Nanobody edits against a YciI family protein from Maritalea

Target, a Maritalea YciI family protein (possibly one domain of it): MKNFFVDLEYVVPLKEAEKHFDAHMEFVETGYEKGYFVTTGPKVPRTGGVIFAKAEDRAEFEAFCATDPFVIEGVAKITITEFIARRVIDDAGGTFARPK

Starting nanobody, numbered sequentially along the chain: QVQLQESGGGVVGPGGSLRLACAFSGRALNARQMAWFRQTPGEERDFVAAITNEDGKTSYGDFVEGRFTITRDNAKNTVNLQMNFLKPEDTADYYCAAISFDSSGQLYIYWGQGTQVTVSS

Here is the predicted structure of the unmutated complex.
């Protein structure tokens, strides 16, 4: 099991990216259904989004991320970083501080 | 510079077969994976299949259900999609794609022009 951080940055005005928001949300739902996504959400300020994910196979995860409509339509760029979860808080079992 | 060129699309009856080919060059030679996607009018592109450059590992969209096979010919710099048992719902434009990453991990997709597959009764 490998851990990933995906940094999504809009490369167009938010108004243009919003045209693809419904399709992007379908991609996000698929990521949860496939068991990849741990948490996702918009950046503050809203210049893009973040995804924390897990997958057994890096290449499979990379191919899945390429299906994001934001990437396909060229309204956002993404950067995929694999990382090692060296330390994790006890309460989270590998999760991050988040709203409840 | 021509980077991705699809061929092999056409019209076929239900249950028929087609073989798509994609010749790639230039920046596409550095791709981590080569892939096929498909698109019907008014819809987003769907993942069909991918093959890794390094070890030839393949992956398929769920709808493929064992009917399609992706292969790569390193001598010719081509990636092929053998499509068997075609159904009317397989009717779409099929796109070759090169999936690459730079040293910072940024994802780049290079797209071909597409080739039409029509499955009609």
């Amino acid at each position: 099991m490998k851990n990933f951080f995906v940094d999504l940055e809009y490369v167009v005005p938010l108004k243009e990216a919003e045209k693809h928001f419904d399709a992007h949300m379908e991609f996000v739902e698929t990521g949860y259904e496939k068991g990849y996504f741990v948490t996702t959400g918009p950046k503050v300020p809203r210049t893009g989004g973040v995804i924390f994910a897990k997958a057994e196979d890096r290449a499979e995860f990379e191919a899945f991320c390429a299906t994001d409509p934001f990437v396909i339509e060229g309204v956002a760029k993404i950067t995929i970083t694999e990382f090692i979860a060296r330390r994790v808080i006890d309460d989270a079992g590998g999760t991050f501080a988040r709203p409840k | 510079q021509v980077q991705l060129q699809e061929s092999g699309g056409g019209v076929v009856g239900p249950g028929g077969s087609l073989r798509l080919a994609c010749a790639f060059s230039g920046r596409a030679l550095n791709a981590r994976q080569m892939a096929w996607f498909r698109q019907t009018p008014g819809e987003e592109r769907d993942f069909v299949a991918a093959i890794t450059n390094e070890d030839g590992k393949t992956s398929y969209g769920d709808f493929v259900e064992g009917r399609f096979t992706i292969t790569r010919d390193n001598a010719k710099n081509t990636v092929n999609l053998q499509m068997n048992f075609l159904k009317p719902e397989d009717t779409a434009d099929y796109y070759c794609a090169a999936i690459s990453f730079d040293s910072s991990g940024q994802l780049y997709i290079y797209w071909g022009q597409g080739t039409q597959v029509t499955v009609s009764s």

All structures, and every gain, loss or tie described here, were computed rather than measured.

Round 1. The CDR3 edits L107Y and I109M were predicted to strongly disfavor complex formation, so the starting design remained the current lead. Binder L107 had rested against target A66 and I78, with a backbone hydrogen bond to I78, while binder I109 met target A66 and V71. The variant could not be placed reliably, leaving the cause unclear.

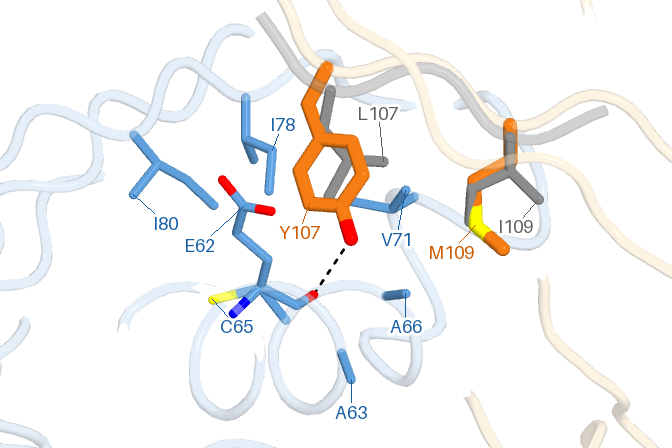
L107Y and I109M near target A66, V71 and I78, with old side chains gray, new ones orange and target residues blue. These views use one predicted model apiece and draw its polar contacts as dashes; the text goes by what most predictions agree on, which may be fewer bonds.

Round 2. Following Q33P in CDR1, with F101Y and I109P in CDR3, predicted binding was worse than for the current lead. Binder P33, lacking a hydrogen-bond donor, lost glutamine's bond to the target A59 backbone. Y101 hydrogen-bonded to target E62 but left I80, while P109 kept its neighbors. Salt bridges from binder R32 to target E62 and binder K57 to target D57 also disappeared, possibly adding to the cost.

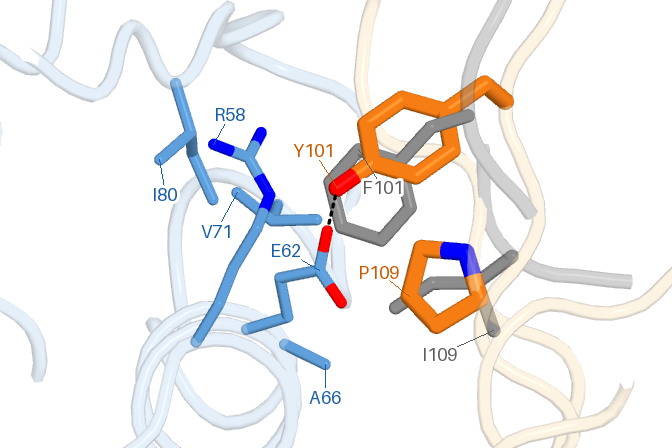
F101Y and I109P near target E62, A66, V71 and I80.

Round 3. F101I, Q106E and I109L gave a likely better binder, which became the current lead. Binder E106 added a salt bridge to target K77, which glutamine had only touched. L109 extended the nonpolar contact from target A66 and V71 to I72, while I101 kept target E62 but lost I80. Charge pairing or broader packing could explain the gain.

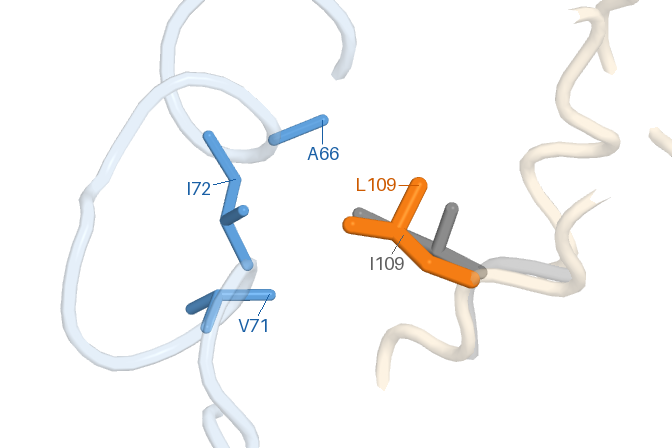
I109L near target A66, V71 and I72.

Round 4. Q33F and I101Y were predicted to disfavor complex formation relative to the current lead. Binder F33 traded the hydrogen bond to target A59 for contact with E62 and A63, and Y101 hydrogen-bonded to target E62. Binder G105 lost its backbone bond to target I80, suggesting that the added rings displaced CDR3.

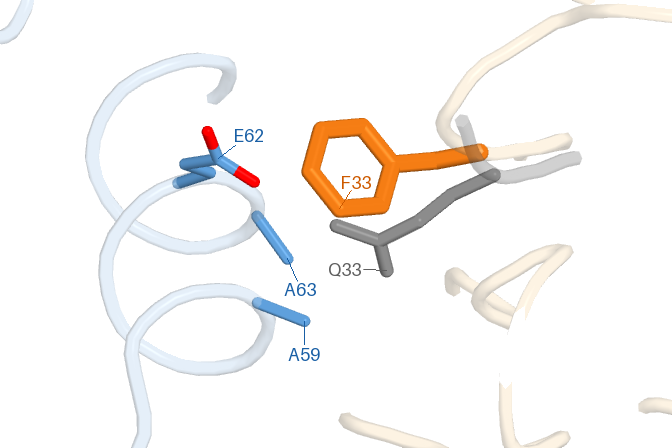
Q33F near target A59, E62 and A63.

Round 5. After Q33F, G105D and L107F, the target was expected to be bound far worse than by the current lead. No dependable pose emerged. Binder G105 and L107 had paired with the backbone of a target strand at I80 and I78, an arrangement that added charge or bulk may have disturbed.

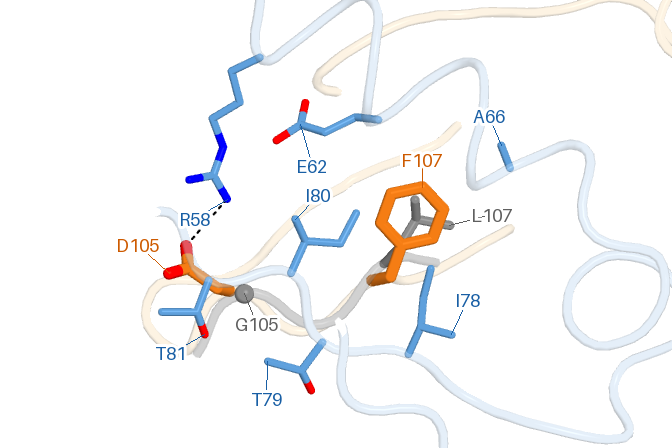
L107F and G105D near target A66, I78 and I80.

Round 6. S59H in CDR2, with E106D and L109N, produced a likely far poorer binder than the current lead. Binder H59 met target E60, whereas serine had grazed A63. D106 kept the salt bridge to target K77 and hydrogen-bonded to T79. N109 bonded to the target A66 backbone but gave up leucine's packing with A66, V71 and I72, plausibly the main cost.

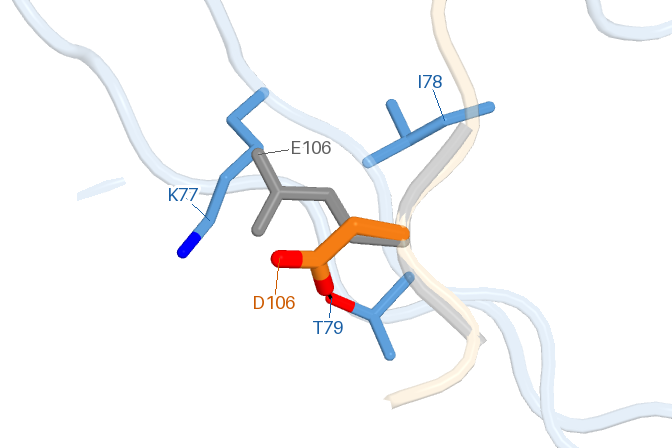
E106D near target K77 and T79.

Round 7. I101Q and S104R likely disfavored complex formation compared with the current lead. Binder Q101 stayed against target E62 and added a hydrogen bond to R58, while R104, like serine, only brushed target T79. The contacts did not explain the decline.

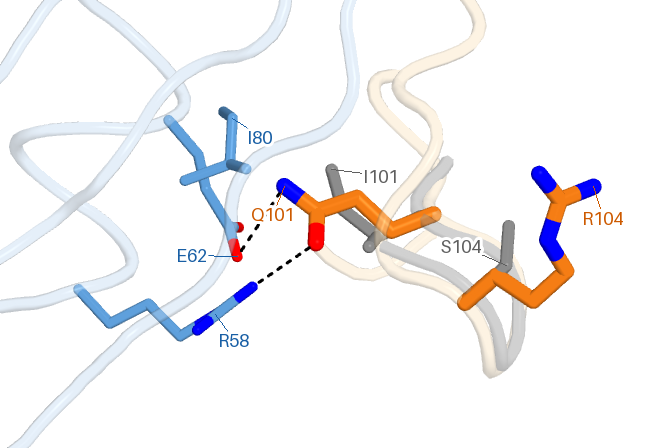
I101Q and S104R near target R58, E62 and I80.

Round 8. Following R32Y, G105M and L107M, modelled binding fell far below that of the current lead. Binder Y32 lost arginine's salt bridge to target E62 and found no stable partner, and binder Q33 lost its bond to target A59. Both methionines kept the backbone pairing, and M107 added target E62 and C65, so the CDR1 losses seemed a likelier cause.

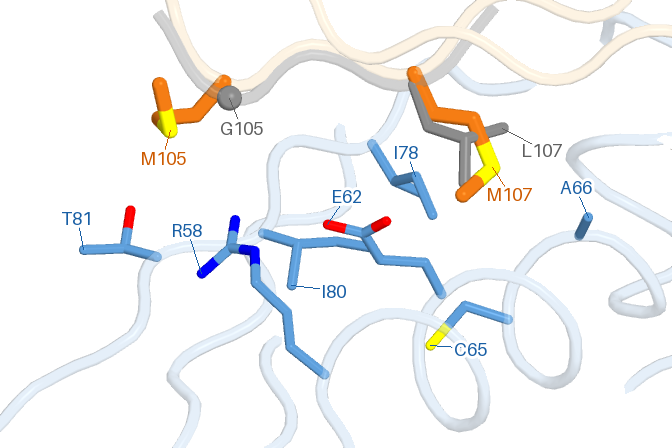
L107M and G105M near target E62, C65, I78 and I80.

Round 9. R32K and E106Q left the binder likely on par with the current lead, which was retained. Binder K32 preserved the salt bridge to target E62, still near the like-charged R58. Q106 touched target K77 without a salt bridge, suggesting that this charge pair was dispensable.

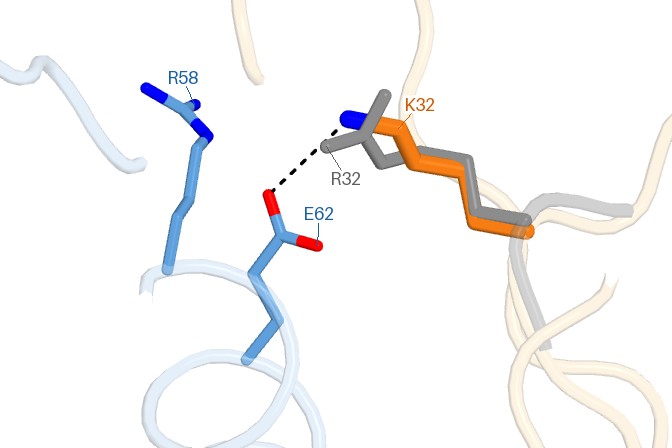
R32K near target R58 and E62.

Round 10. Q33A and G105N were predicted to favor complex formation and were carried into the current lead. Binder N105 kept the backbone bond to target I80, while its side chain lay against I80 and hydrogen-bonded to R58, contacts unavailable to glycine. A33 gave up the bond to target A59 and only grazed A63. Binder T52 reached target A59 and framework E44 bonded to target H20, although L109 left target A66 and binder D62 lost its salt bridge to target K34.

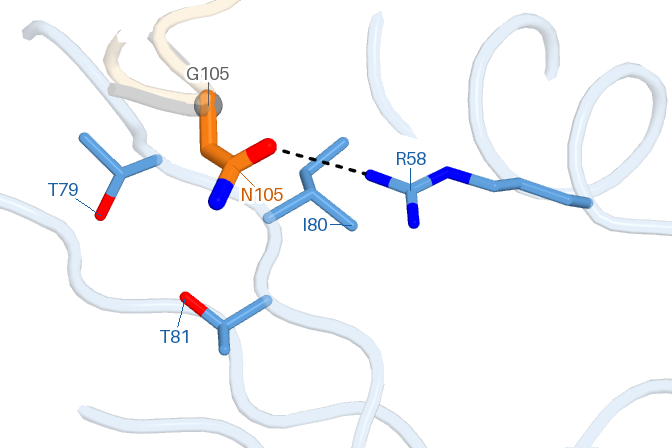
G105N near target R58 and I80.

Round 11. With S104L and N105V, the target was expected to be bound far worse than by the current lead. Binder V105 kept the backbone pairing and touched target T79 and I80, but could not reproduce asparagine's hydrogen bond to R58. The L104 backbone bonded to target R58 instead, apparently without compensating.

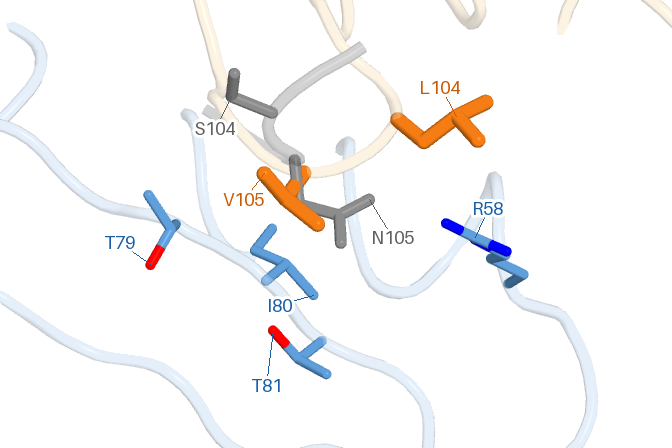
N105V and S104L near target R58, T79 and I80.

Round 12. D55S in CDR2 and S100T in CDR3 yielded a likely better binder, the new current lead. Binder D55 had sat near the equally negative target D57, and serine replaced that repulsion with a hydrogen bond, a plausible source of the gain. Neither side chain at binder position 100 made lasting target contact, while L109 regained target A66.

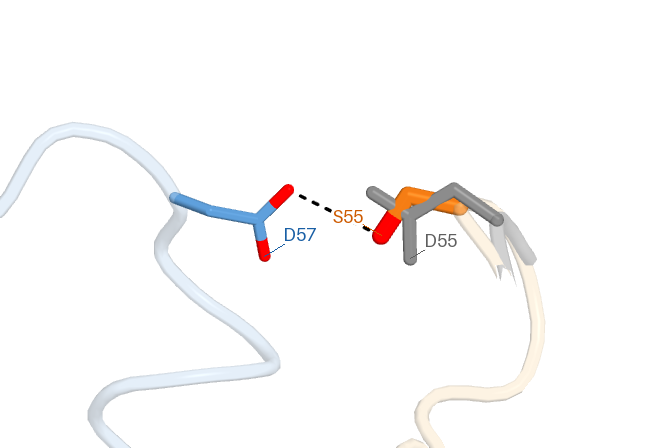
D55S near target D57.

Round 13. A33L, N105G and Y108F were predicted to strongly disfavor complex formation against the current lead. Binder G105 kept the backbone bond but lost the side-chain contacts with target R58 and I80. L33 pressed against target A63, and position 108 remained without a stable partner. Binder S55 also lost its bond to target D57. The result fitted a useful role for N105 without isolating it.

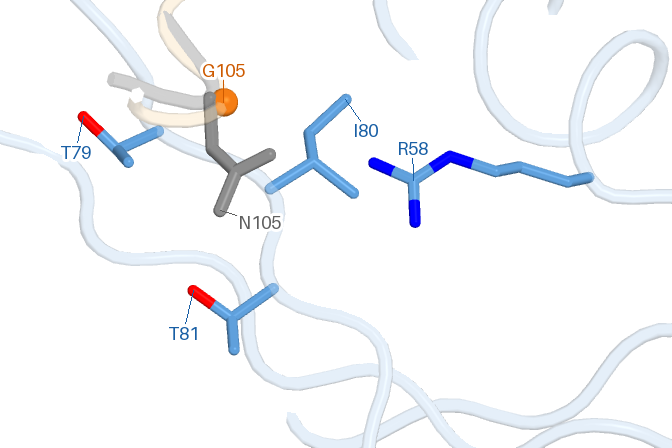
N105G near target R58 and I80.

Round 14. Following A50T, I99V and I101M, predicted binding was about as good as for the current lead, which stayed. Binder T50 made fuller contact with target A63, while the shorter V99 left A63 but kept A66. M101 reached target I80 as well as E62, and binder L107 lost I80. These exchanges may have balanced out.

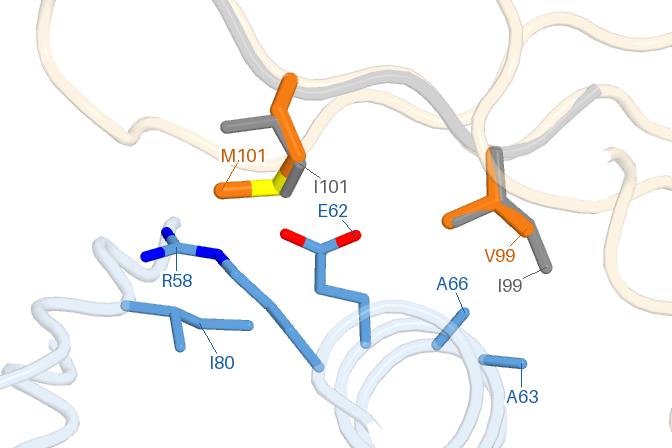
I99V and I101M near target E62, A63, A66 and I80.

Round 15. R32Y and L107I made a likely far poorer binder than the current lead. Binder Y32 touched target A59 and E62 but could not form the salt bridge. I107 kept the backbone bond to target I78 yet lost A66, and binder N105 and E106 lost packing with target I80 and T79, respectively. Lost charge, branching close to the backbone, or both may have been responsible.

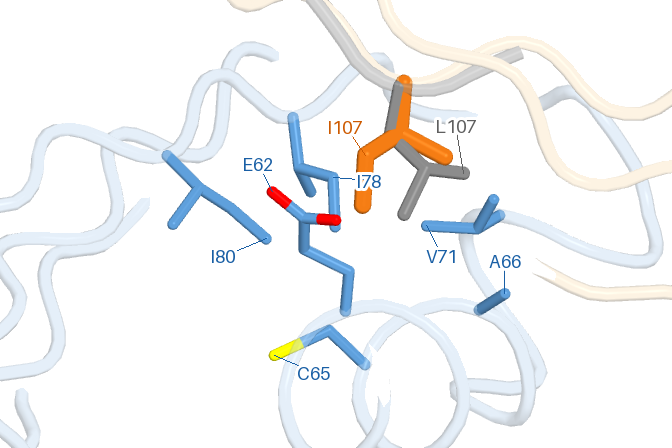
L107I near target E62, A66, I78 and I80.

Round 16. E106Q and L107M likely left complex formation about unchanged, and the current lead was kept. Binder Q106 matched glutamate's contacts with target K77 and T79. M107 retained target E62, A66 and the I78 backbone bond, exchanging I80 for C65. This apparent tolerance suggested that R32Y or G105M drove the decline in round 8.

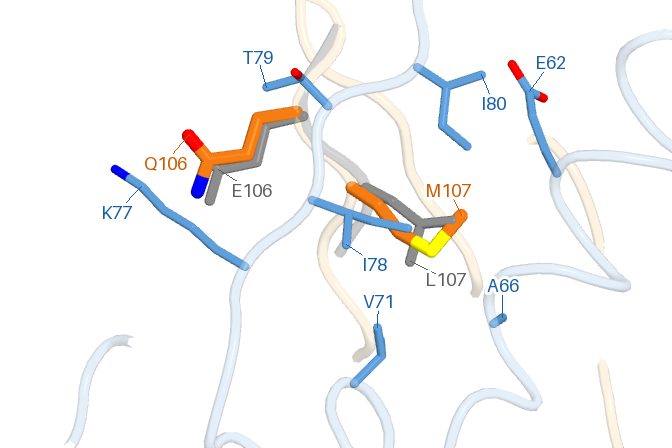
L107M and E106Q near target A66, K77, I78 and T79.

Round 17. After I101V and L107N, modelled binding was far worse than for the current lead. The shorter binder V101 only skimmed target E62. N107 kept the backbone bond to target I78 but lost E62 and A66, suggesting that a small polar side chain filled this site poorly. Binder E106 regained its salt bridge to target K77, evidently not enough to compensate.

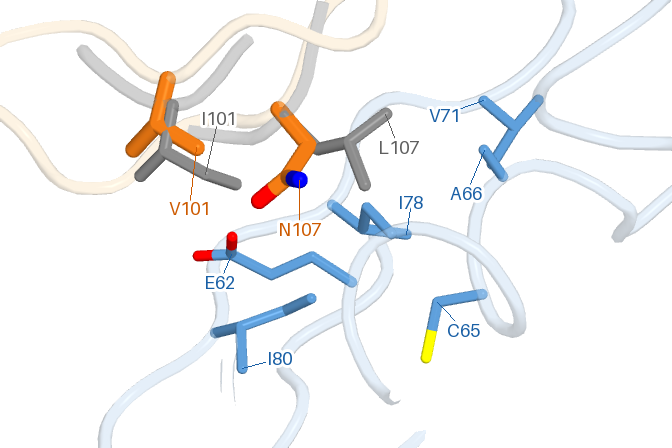
L107N and I101V near target E62, A66, I78 and I80.

The best design came from round 12 and carried Q33A, D55S, S100T, F101I, G105N, Q106E and I109L. It was predicted to bind far better than the starting nanobody, with a confidently modelled interface.

Final sequence: QVQLQESGGGVVGPGGSLRLACAFSGRALNARAMAWFRQTPGEERDFVAAITNESGKTSYGDFVEGRFTITRDNAKNTVNLQMNFLKPEDTADYYCAAITIDSSNELYLYWGQGTQVTVSS

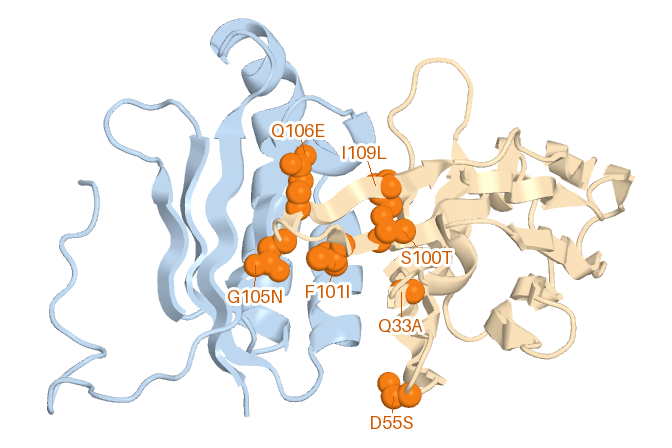
The final complex, with the target pale blue, the binder pale orange and side chains that differ from the start as orange spheres.

Overall, the predictions favored a CDR3 that paired with the target strand at I78 and I80 and covered the neighboring helical surface with aliphatic side chains. Binder position 107 suited leucine or methionine, reaching both target A66 and I78, and position 109 suited leucine against target A66, V71 and I72. Isoleucine or methionine fitted binder position 101, and isoleucine or valine position 99. Unedited framework residues F37, R45, F47 and W111 covered target T67 and I72.

At the polar sites, the predictions favored arginine or lysine at binder position 32 for target E62, asparagine at 105 for target R58, and serine rather than aspartate at 55 beside target D57. Binder position 106 accepted glutamate or glutamine, and the best design had a small alanine at 33.

Because edits always came in groups, individual blame remained an inference. The predictions nevertheless argued against tyrosine at binder position 32, bulky nonpolar residues at 33, tyrosine or glutamine at 101, aromatics, isoleucine or asparagine at 107, and asparagine or proline at 109, especially where a new hydrogen bond came at the expense of nonpolar packing.